User: What surface does this minibinder cover on its target, pyridoxamine 5'-phosphate oxidase from Actinomycetes?

Target sequence: MTTGADLQRGRSLNERGWGVVDTAGLESLSAQECFRLLAKIPLGRVVYTDRALPAVLPVTFALHEKAVIIRTSAHSRLAVAATGKVVAFEADEYAESCVRSGWSVVAIGHAVKVTDPGELEVARQLGLRAWAPDAEDWYIRISVEIVSGRRLPS

Starting binder: SSFDNMTPEERARLEAAKRRLLRLAREQGASPKLVDDFIAQAEEAARKKGLSVDSFLRFLEFMAQ

Modelled complex:
Amino acid sequence: MTTGADLQRGRSLNERGWGVVDTAGLESLSAQECFRLLAKIPLGRVVYTDRALPAVLPVTFALHEKAVIIRTSAHSRLAVAATGKVVAFEADEYAESCVRSGWSVVAIGHAVKVTDPGELEVARQLGLRAWAPDAEDWYIRISVEIVSGRRLPS
Amino acid sequence: SSFDNMTPEERARLEAAKRRLLRLAREQGASPKLVDDFIAQAEEAARKKGLSVDSFLRFLEFMAQ
């Protein structure tokens, strides 16, 4: 371990190869890479607070214009509890067969029901299937206001 | 401990997670209020569910990654 002039470790400091493997093989992902990864996977989970219970809900989603779009039912607890609230969303990819590019992305932002007819038309074209219910056109939009992510060790 | 009587170590963990979320918010153009509201909503839920302070802090630390 170098001691003198470079205390860069812990995390990258100079050329800031911090986006390169630094200590335990973990990489912080840029916001741009986080959005790119979210665009490629259709499943994630919403973490939201219901005054009665904290909840984690698996959802299918699509990314559109820095927002997570989710199809749900009209009376789901997510739809009822989430409007105007700050929620978190998480997606990841990790294979037991030692995939070296595993990752986890967390997004935080406001959740709202999509009501504008133009936005609804866009949402319908994202190809989201009804996860479990009776094929209602009920969409939730989570604006991604903070995003962060890391590559996972394999 | 309890949410009304957090130890100095627990308070330090909370503040560290909050500082990271605020840094991310600043870097990405989000309001500090977003972070405050997120943490307040999460704490309220943790209290109502009876989660330990440690479980709540682990949650925040994961979200602040």
């Amino acid at each position: 371990m170098t001691t003198g002039a470079d205390l860069q470790r812990g995390r990258s400091l100079n050329e800031r190869g911090w986006g390169v493997v630094d200590t335990a093989g973990l990489e912080s992902l840029s916001a741009q890479e986080c959005f790119r990864l979210l665009a490629k996977i259709p499943l994630g989970r919403v973490v939201y607070t219901d005054r009665a219970l904290p909840a984690v809900l698996p959802v299918t989603f699509a990314l559109h214009e820095k927002a997570v779009i989710i199809r749900t039912s009209a009376h789901s607890r997510l739809a009822v509890a989430a409007t105007g609230k700050v929620v978190a969303f998480e997606a990841d990819e990790y294979a037991e067969s030692c995939v070296r590019s595993g990752w986890s992305v967390v997004a935080i932002g406001h959740a709202v029901k999509v009501t504008d007819p133009g936005e609804l038309e866009v949402a319908r074209q994202l190809g989201l299937r009804a996860w479990a219910p009776d094929a209602e056109d009920w969409y939730i939009r989570i604006s991604v206001e903070i995003v962060s992510g890391r590559r996972l060790p394999s | 401990s309890s949410f009304d009587n957090m130890t100095p170590e627990e308070r330090a963990r909370l503040e560290a997670a909050k500082r990271r979320l605020l840094r991310l918010a600043r870097e990405q153009g989000a309001s500090p209020k977003l972070v405050d509201d997120f943490i307040a909503q999460a704490e309220e839920a943790a209290r109502k569910k009876g989660l330990s302070v440690d479980s709540f802090l682990r949650f925040l630390e994961f979200m602040a990654q």

Advisor: Its three helices lie across a sheet of strands. The target offers a nonpolar patch there, including Val47, Val86, Ala88, Val106, Ile108 and Ile146, bordered by charged residues such as Glu90, Glu145 and Arg150. All the structures and binding changes here are computed, and none is measured.

User: Would alanine in place of the binder's Gln28, with serine in place of Ala42, disrupt binding?

Advisor: Yes, binding is predicted to weaken, and the mutant has no reliable placement. Gln28 hydrogen-bonds to the backbone of the target's Val147, which alanine's side chain cannot do. Ala42 has no lasting contact, but either swap could be responsible.

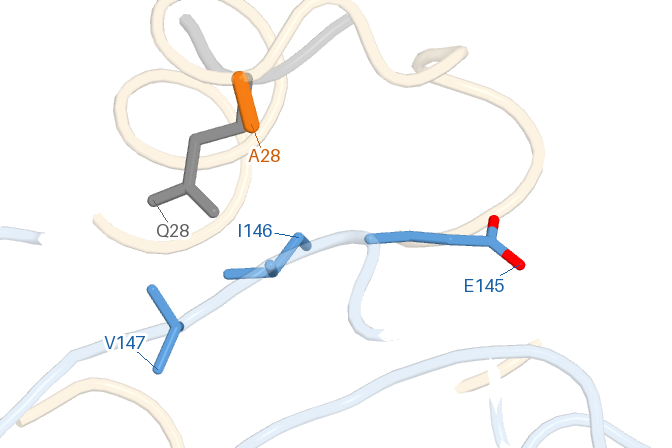
Alanine in place of Gln28 near the target's Glu145, Ile146 and Val147, with the old side chain gray, the new orange and target residues blue. In every panel, a dashed line is a polar contact in that particular model; some don't hold up in repeat predictions, and the text doesn't count them.

User: With glutamate in place of Arg19 and serine in place of Met63, does the binder hold more or less avidly?

Advisor: More avidly, the prediction suggests, so this becomes the working design. Position 19 stays off the target. Met63 rests against the target's Val47, Ala88 and Val106, whereas serine only grazes that area. Reduced packing doesn't explain a gain, and neither swap can take sole credit.

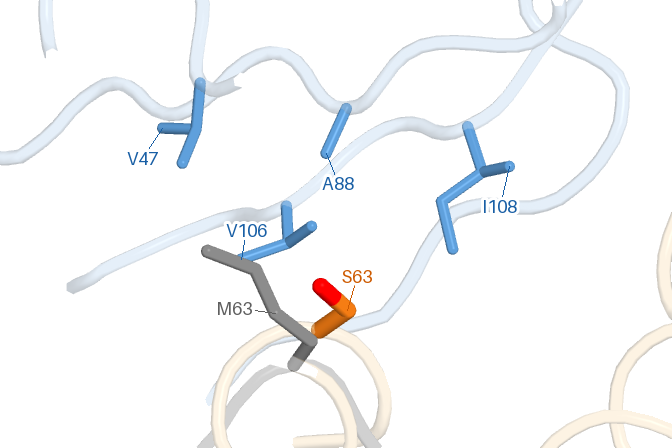
Serine in place of Met63, with the target's Val47, Ala88, Val106 and Ile108.

User: How do serine in place of Ala42 and leucine in place of Ala64 affect recognition?

Advisor: Predicted recognition suffers greatly, with no dependable docking. The alanines only brush the target's Thr49 and Ser148, respectively. Larger side chains may fit poorly, but such faint contacts settle little.

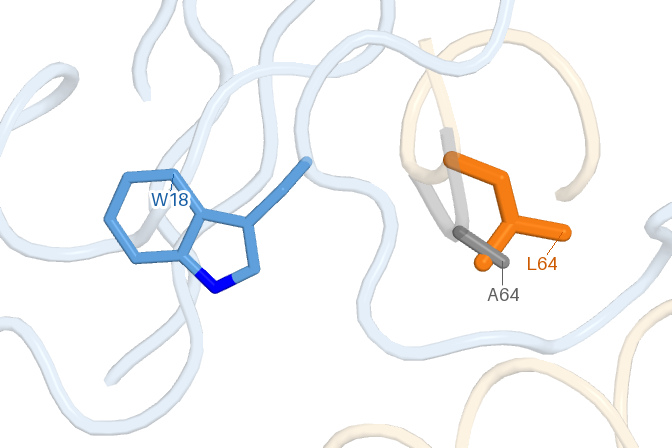
Leucine in place of Ala64, with the target's Trp18.

User: Would serine in place of Arg20 and valine in place of Glu61 disrupt binding?

Advisor: Yes, severely in the model, which finds no convincing arrangement. Neither original residue holds a steady contact in the working design, so contacts don't explain this. Both swaps favor helix less, which might matter.

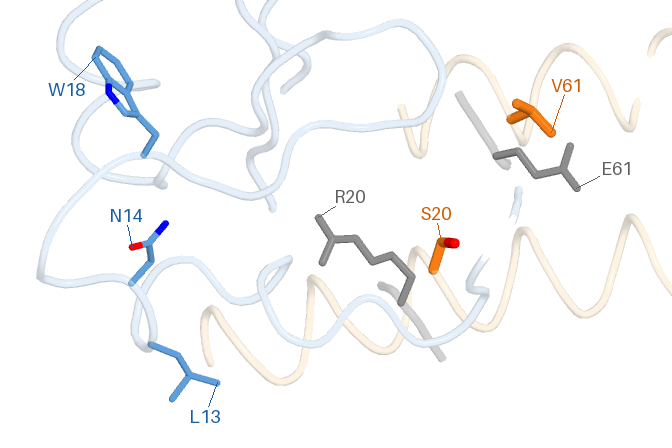
Serine in place of Arg20 and valine in place of Glu61, with the target's Leu13, Asn14 and Trp18.

User: After phenylalanine in place of Leu34, is binding more or less avid?

Advisor: Far less avid, by prediction, and the binder's position becomes uncertain. Leu34 nestles among the target's Val86, Gly109, Glu145 and Ile146. A broad, rigid ring probably cannot fit the same space.

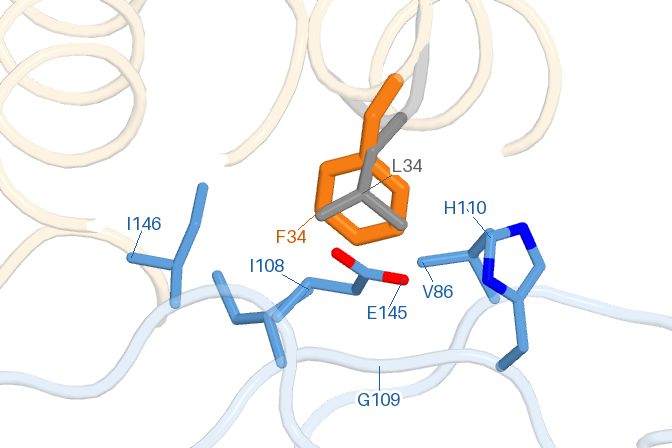
Phenylalanine in place of Leu34, with the target's Val86, Ile108, Gly109, His110, Glu145 and Ile146.

User: Can you help me understand what valine in place of Phe62 does to recognition?

Advisor: Recognition is expected to suffer, and no clear binding mode emerges. The Phe62 ring lies against the target's Glu90 and Val106, and valine is probably too short to span them.

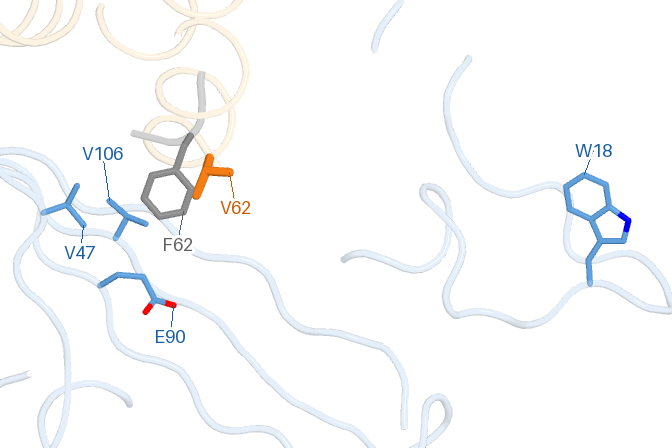
Valine in place of Phe62, with the target's Trp18, Val47, Glu90 and Val106.

User: Would glutamate in place of both Arg20 and Gln41 disrupt binding?

Advisor: Yes, predicted binding drops sharply, leaving no trustworthy placement. Gln41 touches the target's Lys85 and Val86 and hydrogen-bonds to the Val86 backbone. Glutamate lacks the amide's hydrogen-bond donor, a possible cause, though the swap at the noncontacting Arg20 may contribute.

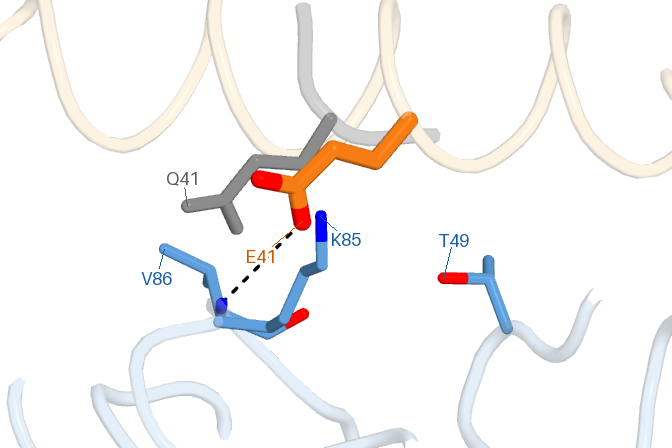
Glutamate in place of Gln41, with the target's Thr49, Lys85 and Val86.

User: With glutamine in place of Asp37, does the binder hold more or less avidly?

Advisor: Apparently neither; computed binding looks unchanged, and the working design keeps Asp37. Aspartate skims the target's Val86, while glutamine skims Val86 and His110. Such light contact seems to suit either polar residue.

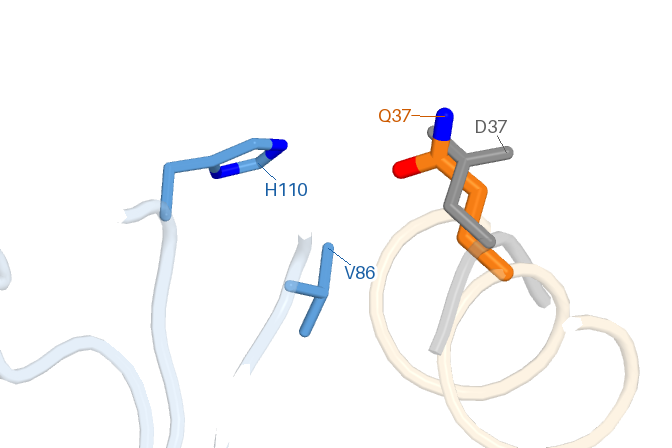
Glutamine in place of Asp37, with the target's Val86 and His110.

User: What does threonine in place of both Ala25 and Lys49 do to recognition?

Advisor: Predicted recognition improves greatly, and both swaps join the working design. Position 25 still meets the target's Ile146. Lys49 contacts the target's Arg51 and Ala52, hydrogen-bonding to the Arg51 backbone, whereas threonine settles against Leu53 and Pro54. A compact, uncharged residue may suit that nonpolar pair, though the swaps' contributions can't be separated.

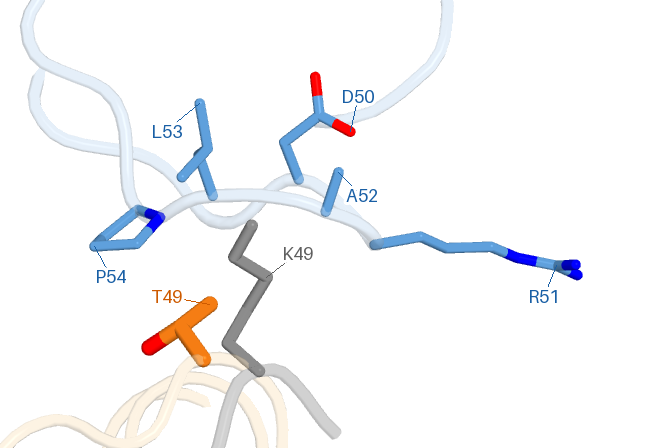
Threonine in place of Lys49, with the target's Asp50, Arg51, Ala52, Leu53 and Pro54.

User: Would valine in place of Leu34 disrupt binding?

Advisor: Yes, the modelled loss is large. Valine keeps the target's Val86 and Glu145 but loses Ile108, Gly109 and Ile146, and a new contact between the binder's Thr49 and the target's Ala52 doesn't compensate. With both valine and phenylalanine faring badly, shape seems to matter as well as hydrophobicity.

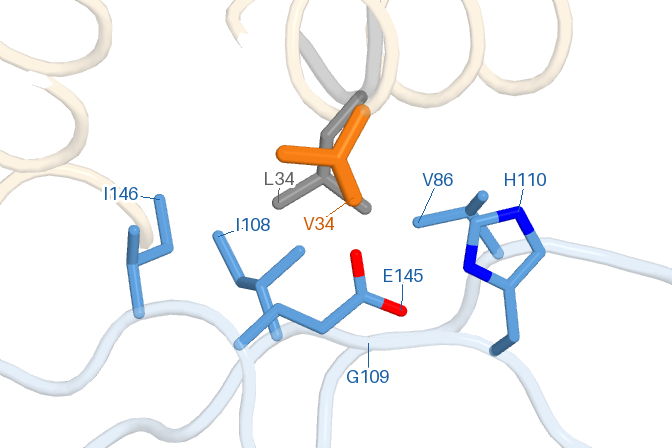
Valine in place of Leu34, with the target's Val86, Ile108, Gly109, His110, Glu145 and Ile146.

User: After serine in place of Leu34 and histidine in place of Ala45, is binding more or less avid?

Advisor: Much less avid, the model suggests, with no settled docking. Small, polar serine probably leaves leucine's nonpolar niche unfilled. Histidine may also crowd the target's Thr49, where Ala45 rests.

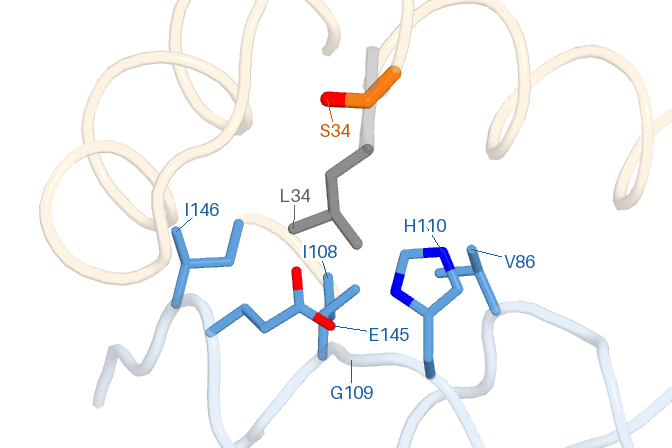
Serine in place of Leu34, overlaid on the earlier pose, with the target's Val86, Ile108, Gly109, His110, Glu145 and Ile146.

User: How is recognition affected by valine in place of the binder's Thr49 and glutamate in place of Gln65?

Advisor: It suffers badly in the prediction, and the binder cannot be placed reliably. Valine removes threonine's hydroxyl beside the target's Leu53 and Pro54. Gln65 hydrogen-bonds to the target's Ser104, both side chain and backbone, and glutamate may not sustain that pairing. Either swap could be responsible.

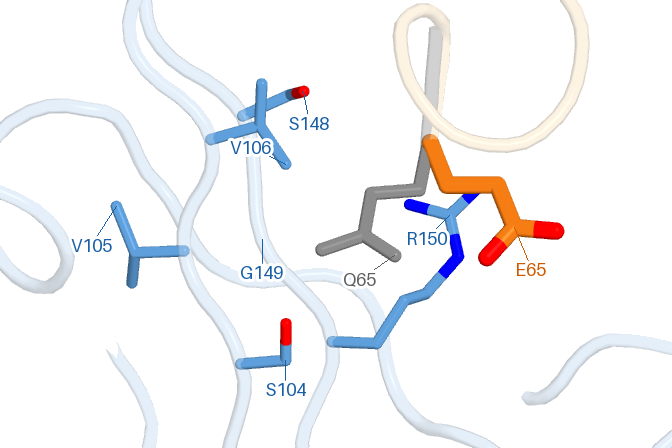
Glutamate in place of Gln65, overlaid on the earlier pose, with the target's Ser104, Val105, Val106, Ser148, Gly149 and Arg150.

User: Would lysine in place of Ala30 and leucine in place of Phe38 disrupt binding?

Advisor: Yes, a steep loss is predicted, with no credible placement. Ala30 sits against the target's Glu145, and Phe38 covers Val86, Ala88 and Ile108. Any attraction between lysine and Glu145 may be outweighed by crowding or by losing the ring.

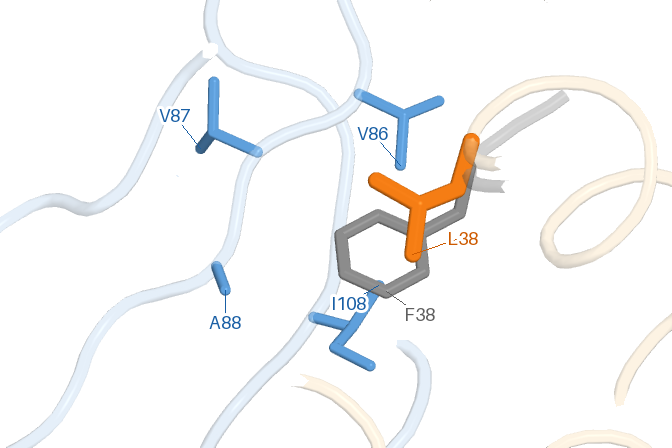
Leucine in place of Phe38, with the target's Val86, Val87, Ala88 and Ile108.

User: With isoleucine in place of Phe62, does the binder hold more or less avidly?

Advisor: Less avidly, it seems from the model. Isoleucine loses the target's Glu90 and scarcely reaches Val106. The binder's Ala45 and Lys48 gain the target's Ala52, while Gln41 loses its packing against Val86. As with valine, a branched side chain appears unable to match the ring's reach.

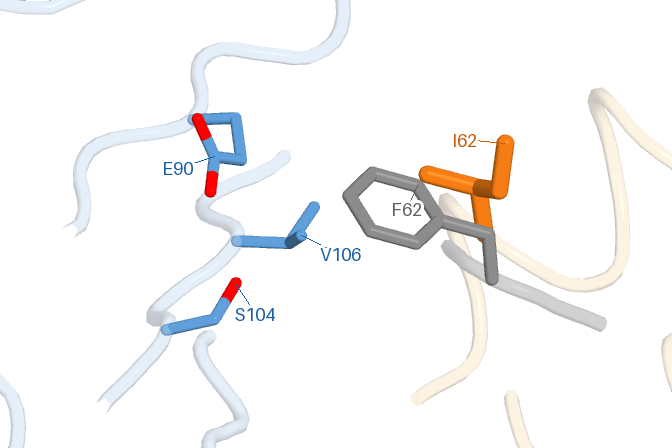
Isoleucine in place of Phe62, with the target's Glu90, Ser104 and Val106.

User: What happens to recognition with tryptophan in place of Leu34 and lysine in place of the binder's Thr49?

Advisor: Predicted recognition suffers, and the binder docks differently. Tryptophan meets the target's Leu57, Pro58 and Trp131, while lysine touches its Pro42 and hydrogen-bonds to its Ala39 backbone. Tryptophan may be too bulky for leucine's niche, though lysine could also drive the move.

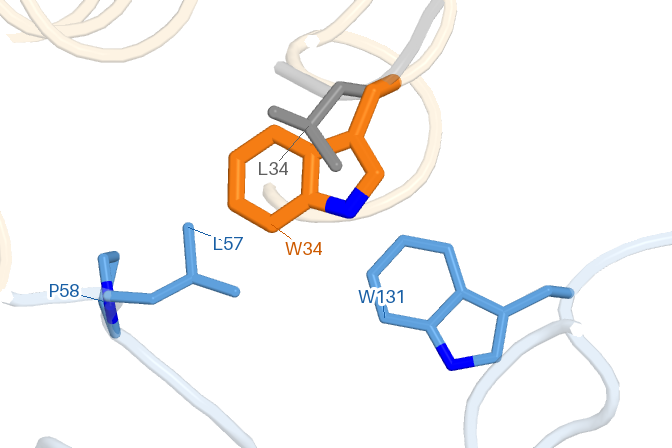
Tryptophan in place of Leu34, with the old binder overlaid on the new pose, beside the target's Leu57, Pro58 and Trp131.

User: Would leucine in place of Gln65 disrupt binding?

Advisor: Yes, binding is expected to weaken. Leucine touches the target's Ser104, Val106, Ser148 and Gly149, and its backbone hydrogen-bonds to Arg150, but glutamine's bonds to Ser104 disappear. Nonpolar contact seems a poor substitute for the amide here.

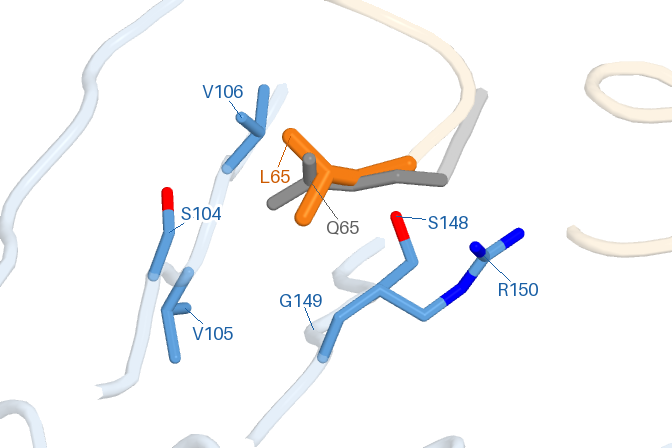
Leucine in place of Gln65, with the target's Ser104, Val105, Val106, Ser148, Gly149 and Arg150.

User: After arginine in place of Gln41, is binding more or less avid?

Advisor: Far less avid, as computed. Arginine trades the hydrogen bond to the target's Val86 backbone for one to its Thr49 backbone, and brings positive charge beside its Lys85. The binder's Ala45 loses the target's Thr49, while Lys48 gains Ala52. Repulsion may hurt, but the glutamate mutant also fares badly, so the neutral amide is probably what counts.

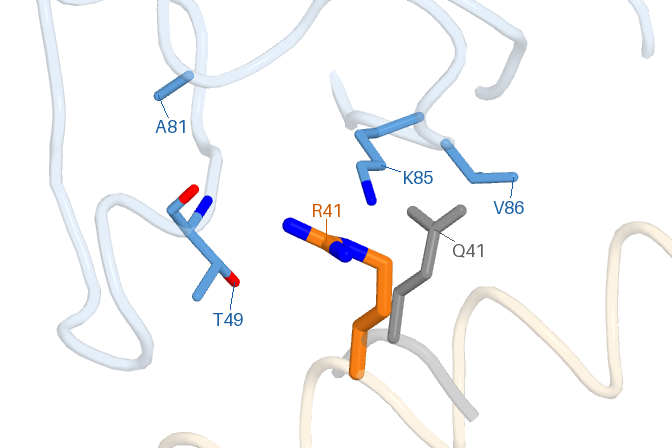
Arginine in place of Gln41, with the target's Thr49, Ala81, Lys85 and Val86.

User: Can you explain how lysine in place of both Leu24 and the binder's Thr49 affects recognition?

Advisor: Modelled recognition falls greatly, and no well-defined complex forms. Leu24 lies against the target's Ile146 and Ser148, and the threonine against Leu53 and Pro54. Charges probably sit poorly on these largely nonpolar surfaces, though neither swap is isolated.

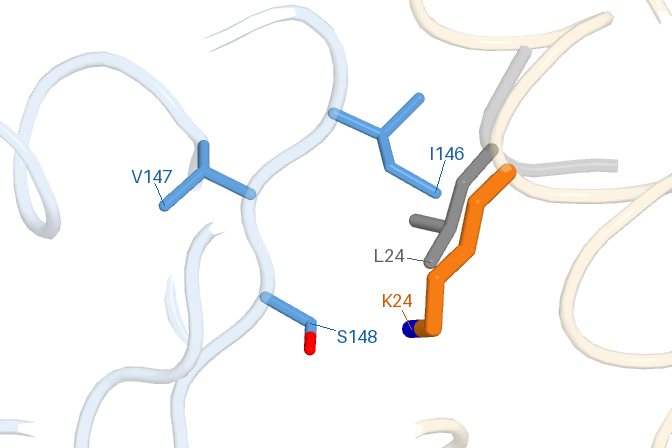
Lysine in place of Leu24, with the target's Ile146, Val147 and Ser148.

User: Would proline in place of Ser55 disrupt binding?

Advisor: No, it greatly enhances predicted binding and joins the working design. Serine has no lasting contact, whereas proline's ring rests on the target's Leu53 and Pro54, plausibly a good nonpolar match. The binder also shifts: Asp37 hydrogen-bonds to the target's His110, and Ala45 and Thr49 reach its Ala52. Meanwhile, Phe38 loses the target's Ala88 and Ile108, and Ala45 loses the target's Thr49.

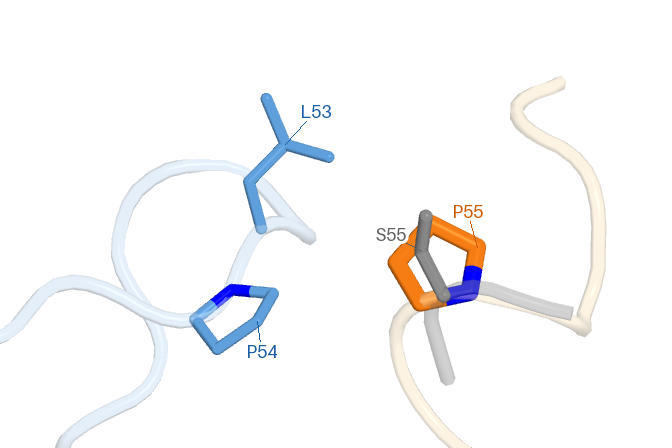
Proline in place of Ser55, with the old binder overlaid on the new pose, beside the target's Leu53 and Pro54.

User: Which design comes out best?

Advisor: That proline mutant, which also carries Glu19, Thr25, Thr49 and Ser63. Its interface is confidently modelled, and it is predicted to bind far better than the start.

Final binder: SSFDNMTPEERARLEAAKERLLRLTREQGASPKLVDDFIAQAEEAARKTGLSVDPFLRFLEFSAQ

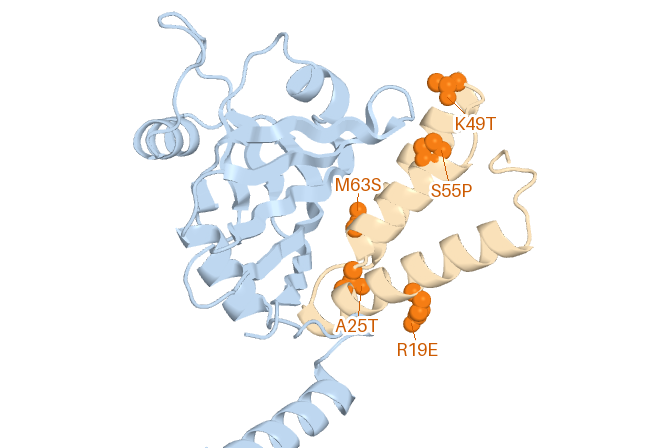
The final complex, with the target pale blue, the binder pale orange and side chains differing from the start as orange spheres.

User: So what does this target want from a binder?

Advisor: The predictions favor well-fitted nonpolar side chains on the sheet: leucine at binder position 34 by the target's Ile108 and Ile146, phenylalanine at 62 over Glu90 and Val106, and proline at 55 against Leu53 and Pro54. At the edges, they favor glutamine at 41 for the target's Val86 backbone, and at 65 near Ser104 and Arg150.

The binder's Leu24, Gln28 and Phe38 look worth keeping, and threonines at 25 and 49 and serine at 63 look suitable, though all that evidence comes from paired swaps. The binder's Phe59 also lies on the sheet but is never varied.

The predictions argue against larger or smaller residues at 34, branched replacements for the ring at 62, charge at 41, and giving up the amide at 65.